Engineer: The target is a HicA family toxin from a type II toxin-antitoxin system of an unclassified Coleofasciculus. The site mixes a highly charged helix with exposed strand backbone and hydrophobic side chains. How does a nanobody cover the greasy parts while satisfying the polar ones?

The target sequence is: MKVREVIKLIEEDGWYLARTRGSHRQFKHPTKSGLVTIAGKPSDDASTWHLKQHNDASSTQGTQGRRRRRVMRYAIVIEKLESNYSAYVPDLPGCVATGATLEEMEQQIKEAIAFHWDGLREEGLPIPEPTTLCEYVETC

The starting nanobody is: DVQLQESGGGLVQAGGSLRLSCAASGSIFSLNYIGWWRQAPGKEREFVARILDGEDILLADSVKGRFTISIDSAENTLALQMNRLKPEDTAVYYCFAVLGDGYWGQGTQVTVSS

Here is the predicted structure of the unmutated complex.
Amino acid sequence: MKVREVIKLIEEDGWYLARTRGSHRQFKHPTKSGLVTIAGKPSDDASTWHLKQHNDASSTQGTQGRRRRRVMRYAIVIEKLESNYSAYVPDLPGCVATGATLEEMEQQIKEAIAFHWDGLREEGLPIPEPTTLCEYVETC
Amino acid sequence: DVQLQESGGGLVQAGGSLRLSCAASGSIFSLNYIGWWRQAPGKEREFVARILDGEDILLADSVKGRFTISIDSAENTLALQMNRLKPEDTAVYYCFAVLGDGYWGQGTQVTVSS
């Protein structure tokens, strides 16, 4: 699904574009908690099933407000799509990025995480702790 | 800051037409996103139409084929041409734009009578 179609999908569900930073777009909903941050060109391909789940999610709040000390590391999931890469952040629902190469993708998702984090702070929303781990398992 | 002012709302019979305008402070072409949302009494605000990055037009499925969105560069305004209006189009229509932050107009009432 193209990024422009993802934007259409969430706009039709009531999400409106609240902020931009370069090519990064951040959406709010009048009645749903959380944010959607999309970093990518409208013509890029994006994976959308995690956005569908975020769209249905209600607020459950975690009030920590705090970050862990030294290393704030979020796991990311990168998918190779037909024309580009797409990535999302399991512990930051609604945060997605696209990129033409893995290097560009990693830069894009890093900037998207920072922008998403800034948006959560501005809205007074809790910043989720990075609790997800991703592992590779060998098969024979 | 971007200031937005809607005009052109009013009462019209079903099947009729209205043209909404939204005047923007500063150049309308500097806006990353500009469009229209609407809110009927007792309902949530809903997307109508927008122009993304000055050229990518999207209309909601409920208005596609009936509404047209455009920019009048000479007047520095956003327009929404609404044709074949239905009673379900009755709402307050808001102009909305993004330039770093998002900005809403005050809204203009559109009422479509049966």

Analyst: All structures and outcomes here are model predictions, not measurements. Numbering runs sequentially along each chain, without an antibody scheme. At the start, binder Y33 and R50 engage target E11 on the helix, while binder D53 and D56 pair with target R25 and R4. CDR3 bonds to the backbone of target A18 and T20, and framework W37 and W104 lie against target Y16. Each variant is compared with its parent, the best design so far.

Engineer: What happens with Y33R in CDR1 and G100I in CDR3?

Analyst: Predicted affinity is far lower. Y33 hydrogen-bonds to target E11 and rests against L17, while G100 bonds to target T20 through its backbone. The variant has no reliable pose. Losing the ring or crowding the strand could each be responsible.

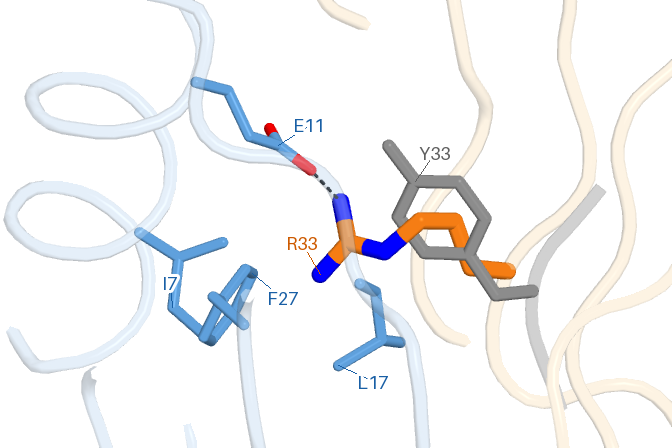
Y33R near target I7, E11, L17 and F27, with the old side chain gray, the new one orange and target residues blue. Here and below, any dashes link polar atoms that lie close in one sampled model; a bond that most other predictions lack is treated as absent in the text.

Engineer: And D56L in CDR2 with G100N?

Analyst: That pair is predicted to strengthen binding and becomes the parent. Position 56 trades its salt bridge with target R4 for contact with P42, whose nonpolar ring suits leucine. N100 keeps glycine's backbone bonds to target T20. The new hydrophobic contact may explain the gain, but neither change is isolated.

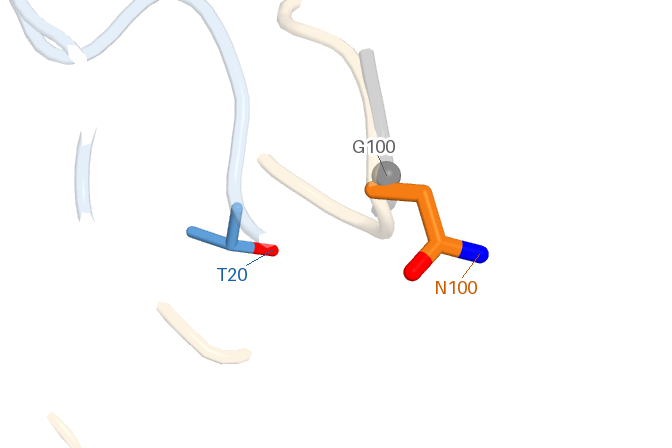
G100N beside target T20.

Engineer: What about L52A and D53V, both in CDR2?

Analyst: The variant is a much poorer predicted binder. In the parent, L52 only grazes target I7 and P42, and D53 grazes R25 and P42. With both replaced, no convincing pose emerges. Such light contacts do not explain so large a loss.

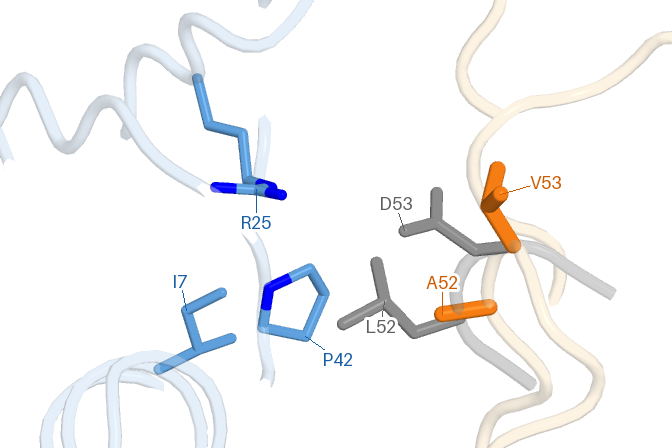
L52A and D53V near target I7, R25 and P42, with the variant laid onto the parent's pose.

Engineer: Suppose the only change is L52V.

Analyst: It also ranks far lower. Leucine's slight contact with target I7 and P42 gives way to an uncertain pose, so a change here is enough by itself. Valine and alanine are both shorter, which suggests leucine's reach matters, perhaps in shaping the loop.

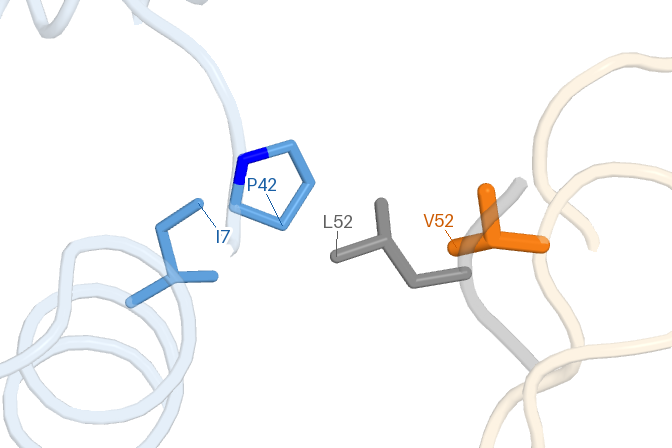
L52V near target I7 and P42.

Engineer: How does D101L fare in CDR3?

Analyst: It is computed to be unfavorable. D101 brushes target A18 and R19, whereas leucine settles against R19. However, binder N100 loses a backbone hydrogen bond to target T20, and L99 gains one. The loop may shift at a cost, and removing an acid near an arginine may hurt too.

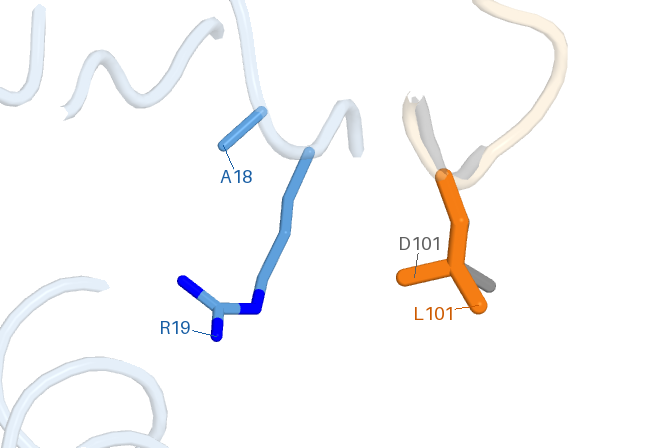
D101L beside target A18 and R19.

Engineer: What does R50H do in CDR2?

Analyst: Predicted affinity is higher, and this change is carried forward. Arginine forms a salt bridge with target E11, and histidine replaces it with a hydrogen bond. Binder D61 gains a salt bridge with target K8 and a backbone bond to E12, while binder N32 gains contact with T20. A compact polar residue may let the surfaces seat better, with less positive charge near target R4 and K8.

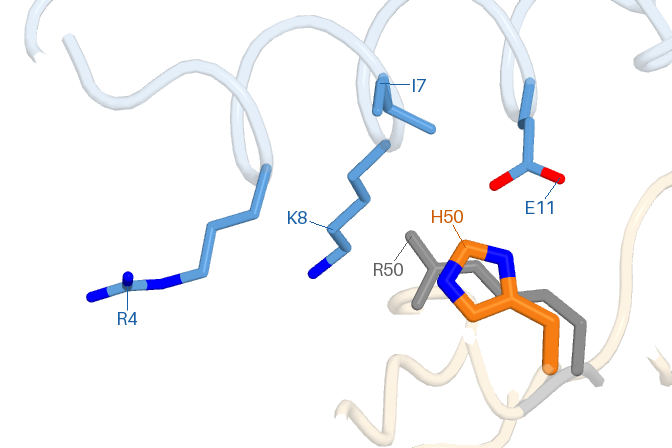
R50H among target R4, I7, K8 and E11.

Engineer: How about N32L in CDR1 with N100L?

Analyst: Together they are predicted to weaken binding greatly. L32 still touches target T20 but cannot make asparagine's side-chain hydrogen bond. L100 keeps the backbone-to-backbone bond but loses its other link to T20, as binder L99 gains one. Surrounding a threonine hydroxyl with leucines may be costly, though the blame cannot be divided.

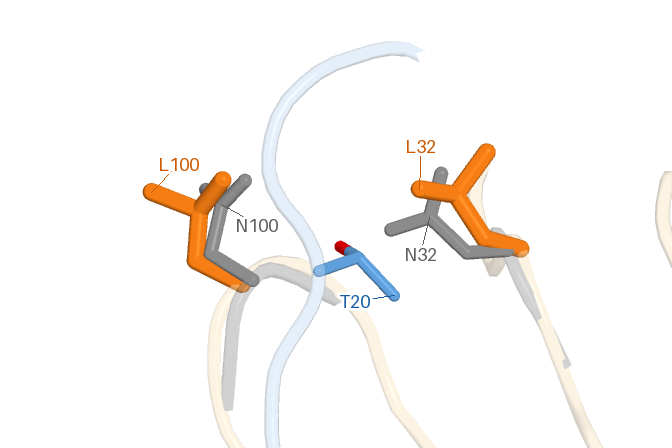
N32L and N100L around target T20.

Engineer: What comes of L56F?

Analyst: Predicted affinity is about the same, so the parent stays. Phenylalanine lies against target R4 and P42 just as leucine does, and binder L52 gains contact with P42. The ring fits but brings no evident advantage.

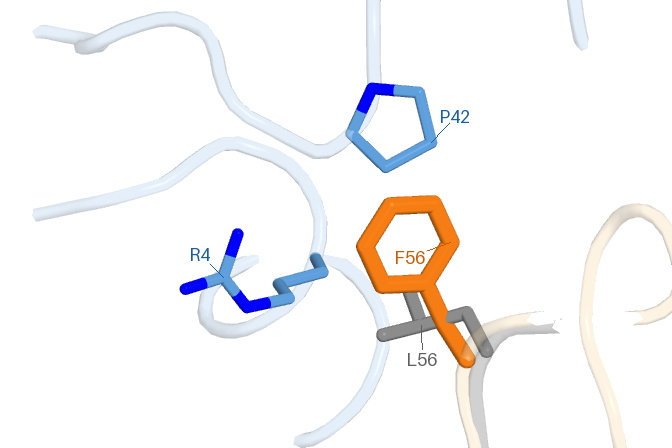
L56F beside target R4 and P42.

Engineer: And L56Y together with F96H in CDR3?

Analyst: This is a better predicted binder, and both changes enter the parent. Y56 keeps the contacts with target R4 and P42. F96 rests against target Y16 and L17, whereas H96 hydrogen-bonds to the L17 backbone. Binder L52 also gains contact with target P42, and V98 with R19. Satisfying an exposed backbone group is a plausible benefit, but tyrosine may contribute as well.

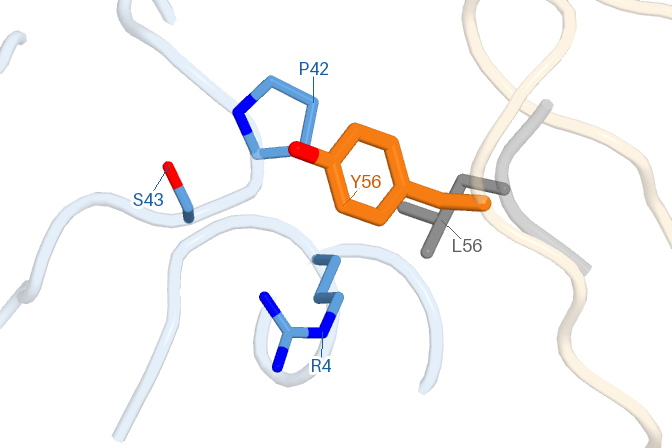
L56Y near target R4, P42 and S43.

Engineer: What if CDR2 takes Y56F and L59F?

Analyst: The variant ranks about level with the parent. F56 preserves the contacts with target R4 and P42, so the hydroxyl looks dispensable. L59's backbone bond to target K8 gives way to a glancing contact with K8 and E12. Binder K64 also leaves the like-charged K8, which might offset that loss.

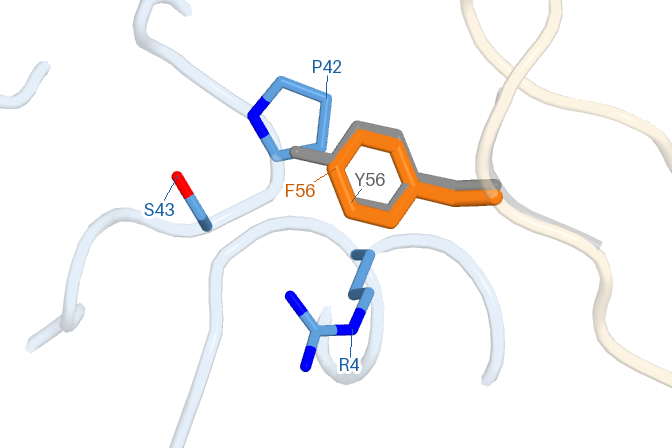
Y56F near target R4, P42 and S43.

Engineer: How do N32Y and Y56V turn out?

Analyst: They are computed to be unfavorable. Y32 gives up the hydrogen bond to target T20, though it spreads over L17, T20 and R25 and bonds to R25. V56 touches target R4 but no longer P42. Binder D53 loses its salt bridge with R25, and binder L52 and L58 lose contact with P42 and R4, respectively. Tyrosine may displace D53, or valine may leave CDR2 poorly supported.

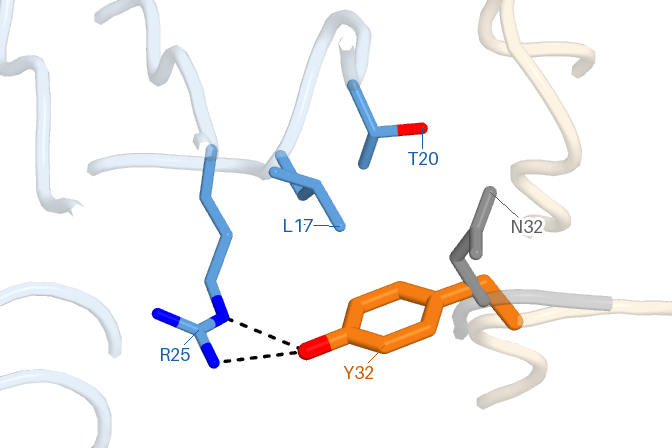
N32Y near target L17, T20 and R25.

Engineer: What about L99I in CDR3?

Analyst: It is computed to be neutral. Both isomers merely skim target T20, so the side chain's branching probably matters little here.

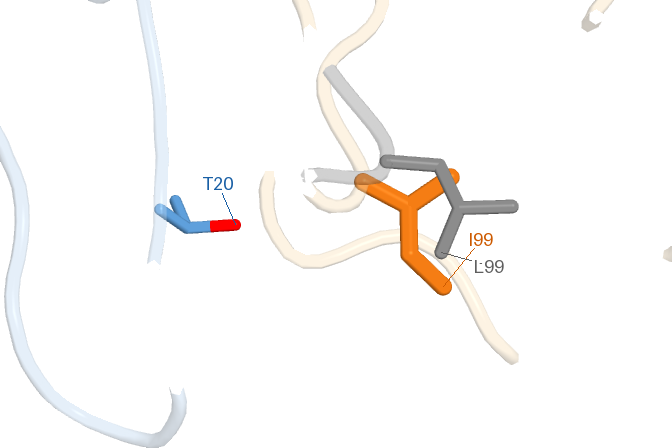
L99I near target T20.

Engineer: And H50I combined with L52Q?

Analyst: Predicted affinity is much lower. Isoleucine cannot keep histidine's hydrogen bond to target E11. Glutamine replaces leucine's contact with target P42 with faint ones to I7, R25 and P42. Binder N32 and L58 lose contacts too, although F47 gains one with target E12. Either change could be at fault, since one takes a polar partner from an acid and the other puts an amide by a hydrophobic patch.

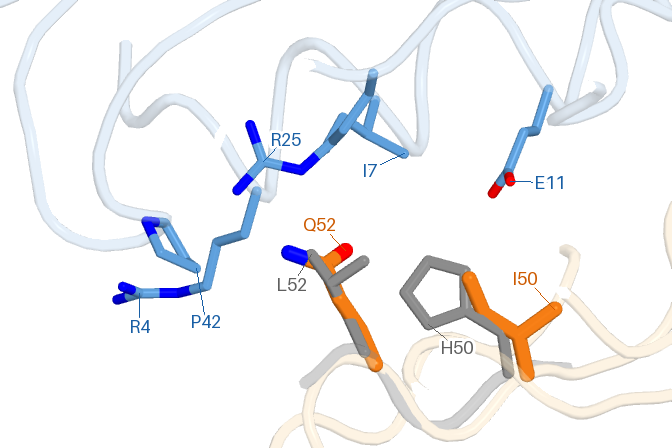
H50I and L52Q among target R4, I7, E11, R25 and P42.

Engineer: What follows from N32S with L58I in CDR2?

Analyst: Predicted binding is essentially unchanged. S32 loses the hydrogen bond to target T20 and hardly reaches it. I58 keeps leucine's contact with target K8 but drops R4. Neither lost contact seems essential, so the earlier setbacks involving position 32 probably reflect more than a missing bond.

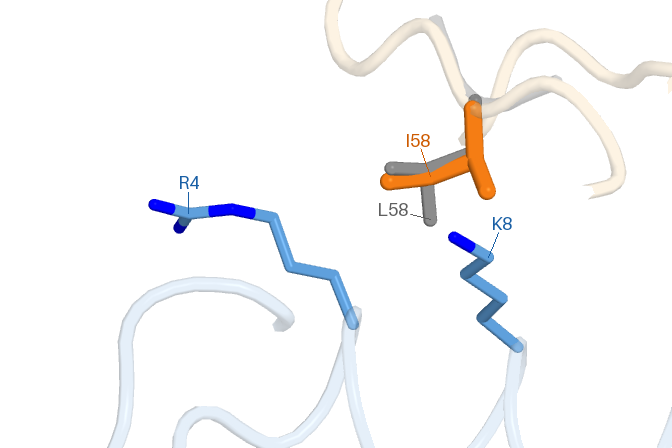
L58I near target R4 and K8.

Engineer: How do Y56W and L99H compare with the parent?

Analyst: They rank about the same. Tryptophan covers target R4 and P42 and extends to S43, while H99, like leucine, only brushes target T20. The larger ring finds room without an apparent gain.

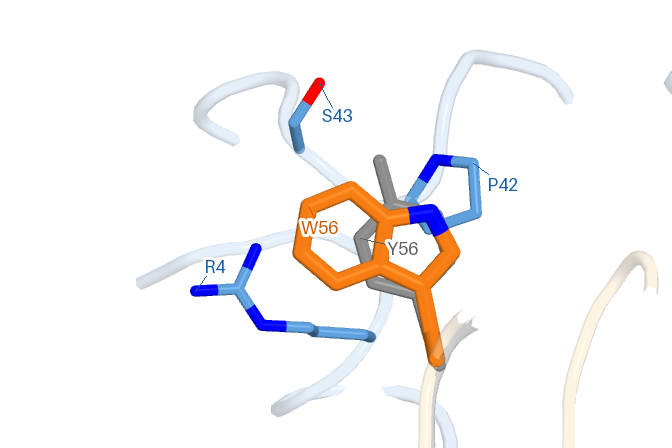
Y56W beside target R4, P42 and S43.

Engineer: What happens with D53T and Y56K?

Analyst: The result is a poorer predicted binder. T53 loses the salt bridge to target R25 and finds no lasting partner. K56 leaves target R4 and P42 for E11 and E12, forming a salt bridge with E11. Binder N32, L52 and L58 lose contacts as well. This suggests a shifted pose, perhaps because CDR2 becomes more positive opposite the target's arginines.

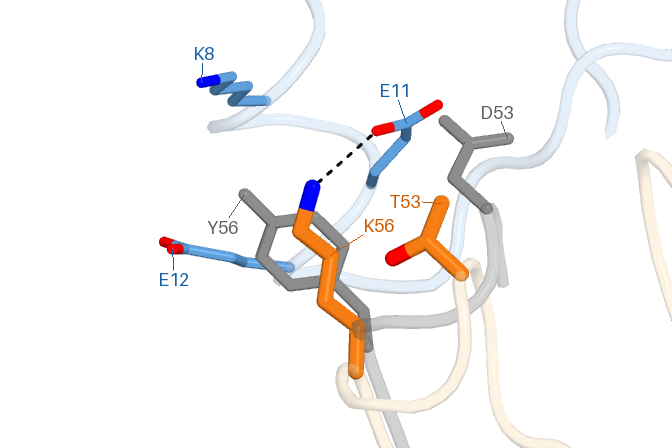
D53T and Y56K with target K8, E11 and E12, the parent laid onto the new pose.

Engineer: And H96Y?

Analyst: Predicted affinity hardly moves, and the parent stays. Tyrosine keeps the hydrogen bond to the target L17 backbone and adds contact with Y16 and L17. Meanwhile, binder W37 loses contact with target G14 and W15, and binder E44 loses its bond to T31. The gains and losses may cancel.

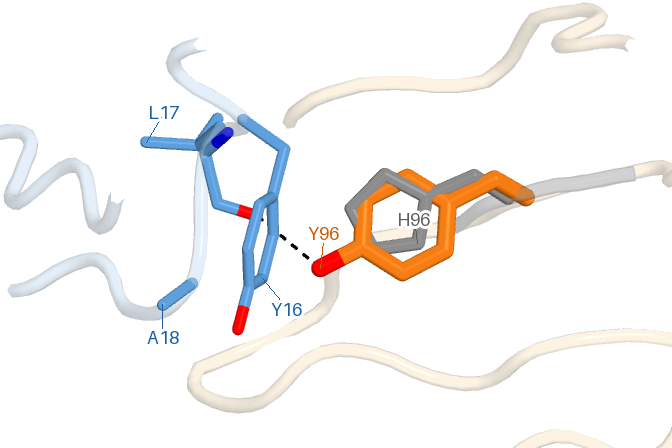
H96Y near target Y16, L17 and A18.

Engineer: Which design comes out best overall?

Analyst: The one carrying R50H, D56Y, F96H and G100N. It ranks far higher than the start, and its interface is predicted with confidence.

Its sequence is: DVQLQESGGGLVQAGGSLRLSCAASGSIFSLNYIGWWRQAPGKEREFVAHILDGEYILLADSVKGRFTISIDSAENTLALQMNRLKPEDTAVYYCHAVLNDGYWGQGTQVTVSS

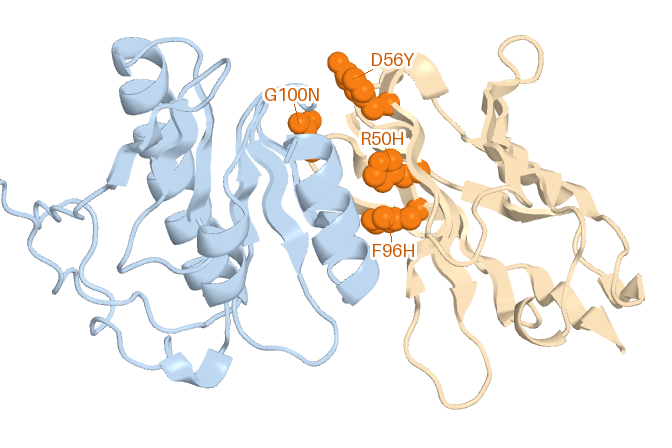
The final complex, with the target pale blue, the binder pale orange and side chains that differ from the start as orange spheres.

Engineer: So what does this target want from a binder?

Analyst: At the helix, the predictions favor hydrogen-bonding partners for target E11: binder Y33 and a compact histidine at 50, which ranks above arginine. Binder L58 and D61 meet target K8. Beside target P42, they favor leucine at 52 and a sizeable uncharged residue at 56, where leucine and the aromatics all fit. Binder D53 supplies an acid for target R25.

Along the strand, they favor a ring at 96 that can bond to the target L17 backbone, either histidine or tyrosine. Binder N100 and G102 hold the backbone pairing with target T20 and A18, with a small polar residue at 32 nearby. Binder W37, W104 and V98 provide hydrophobic cover over target Y16 and L17, though no variant probes them. Position 99 looks tolerant.

The predictions argue against shortening L52 or putting leucine at 101. On evidence from paired changes only, they also discourage bulky aliphatic residues at 100, large residues at 32, valine or lysine at 56, and removing Y33, H50 or D53. A new contact or salt bridge seems to help only when the rest of the interface stays seated.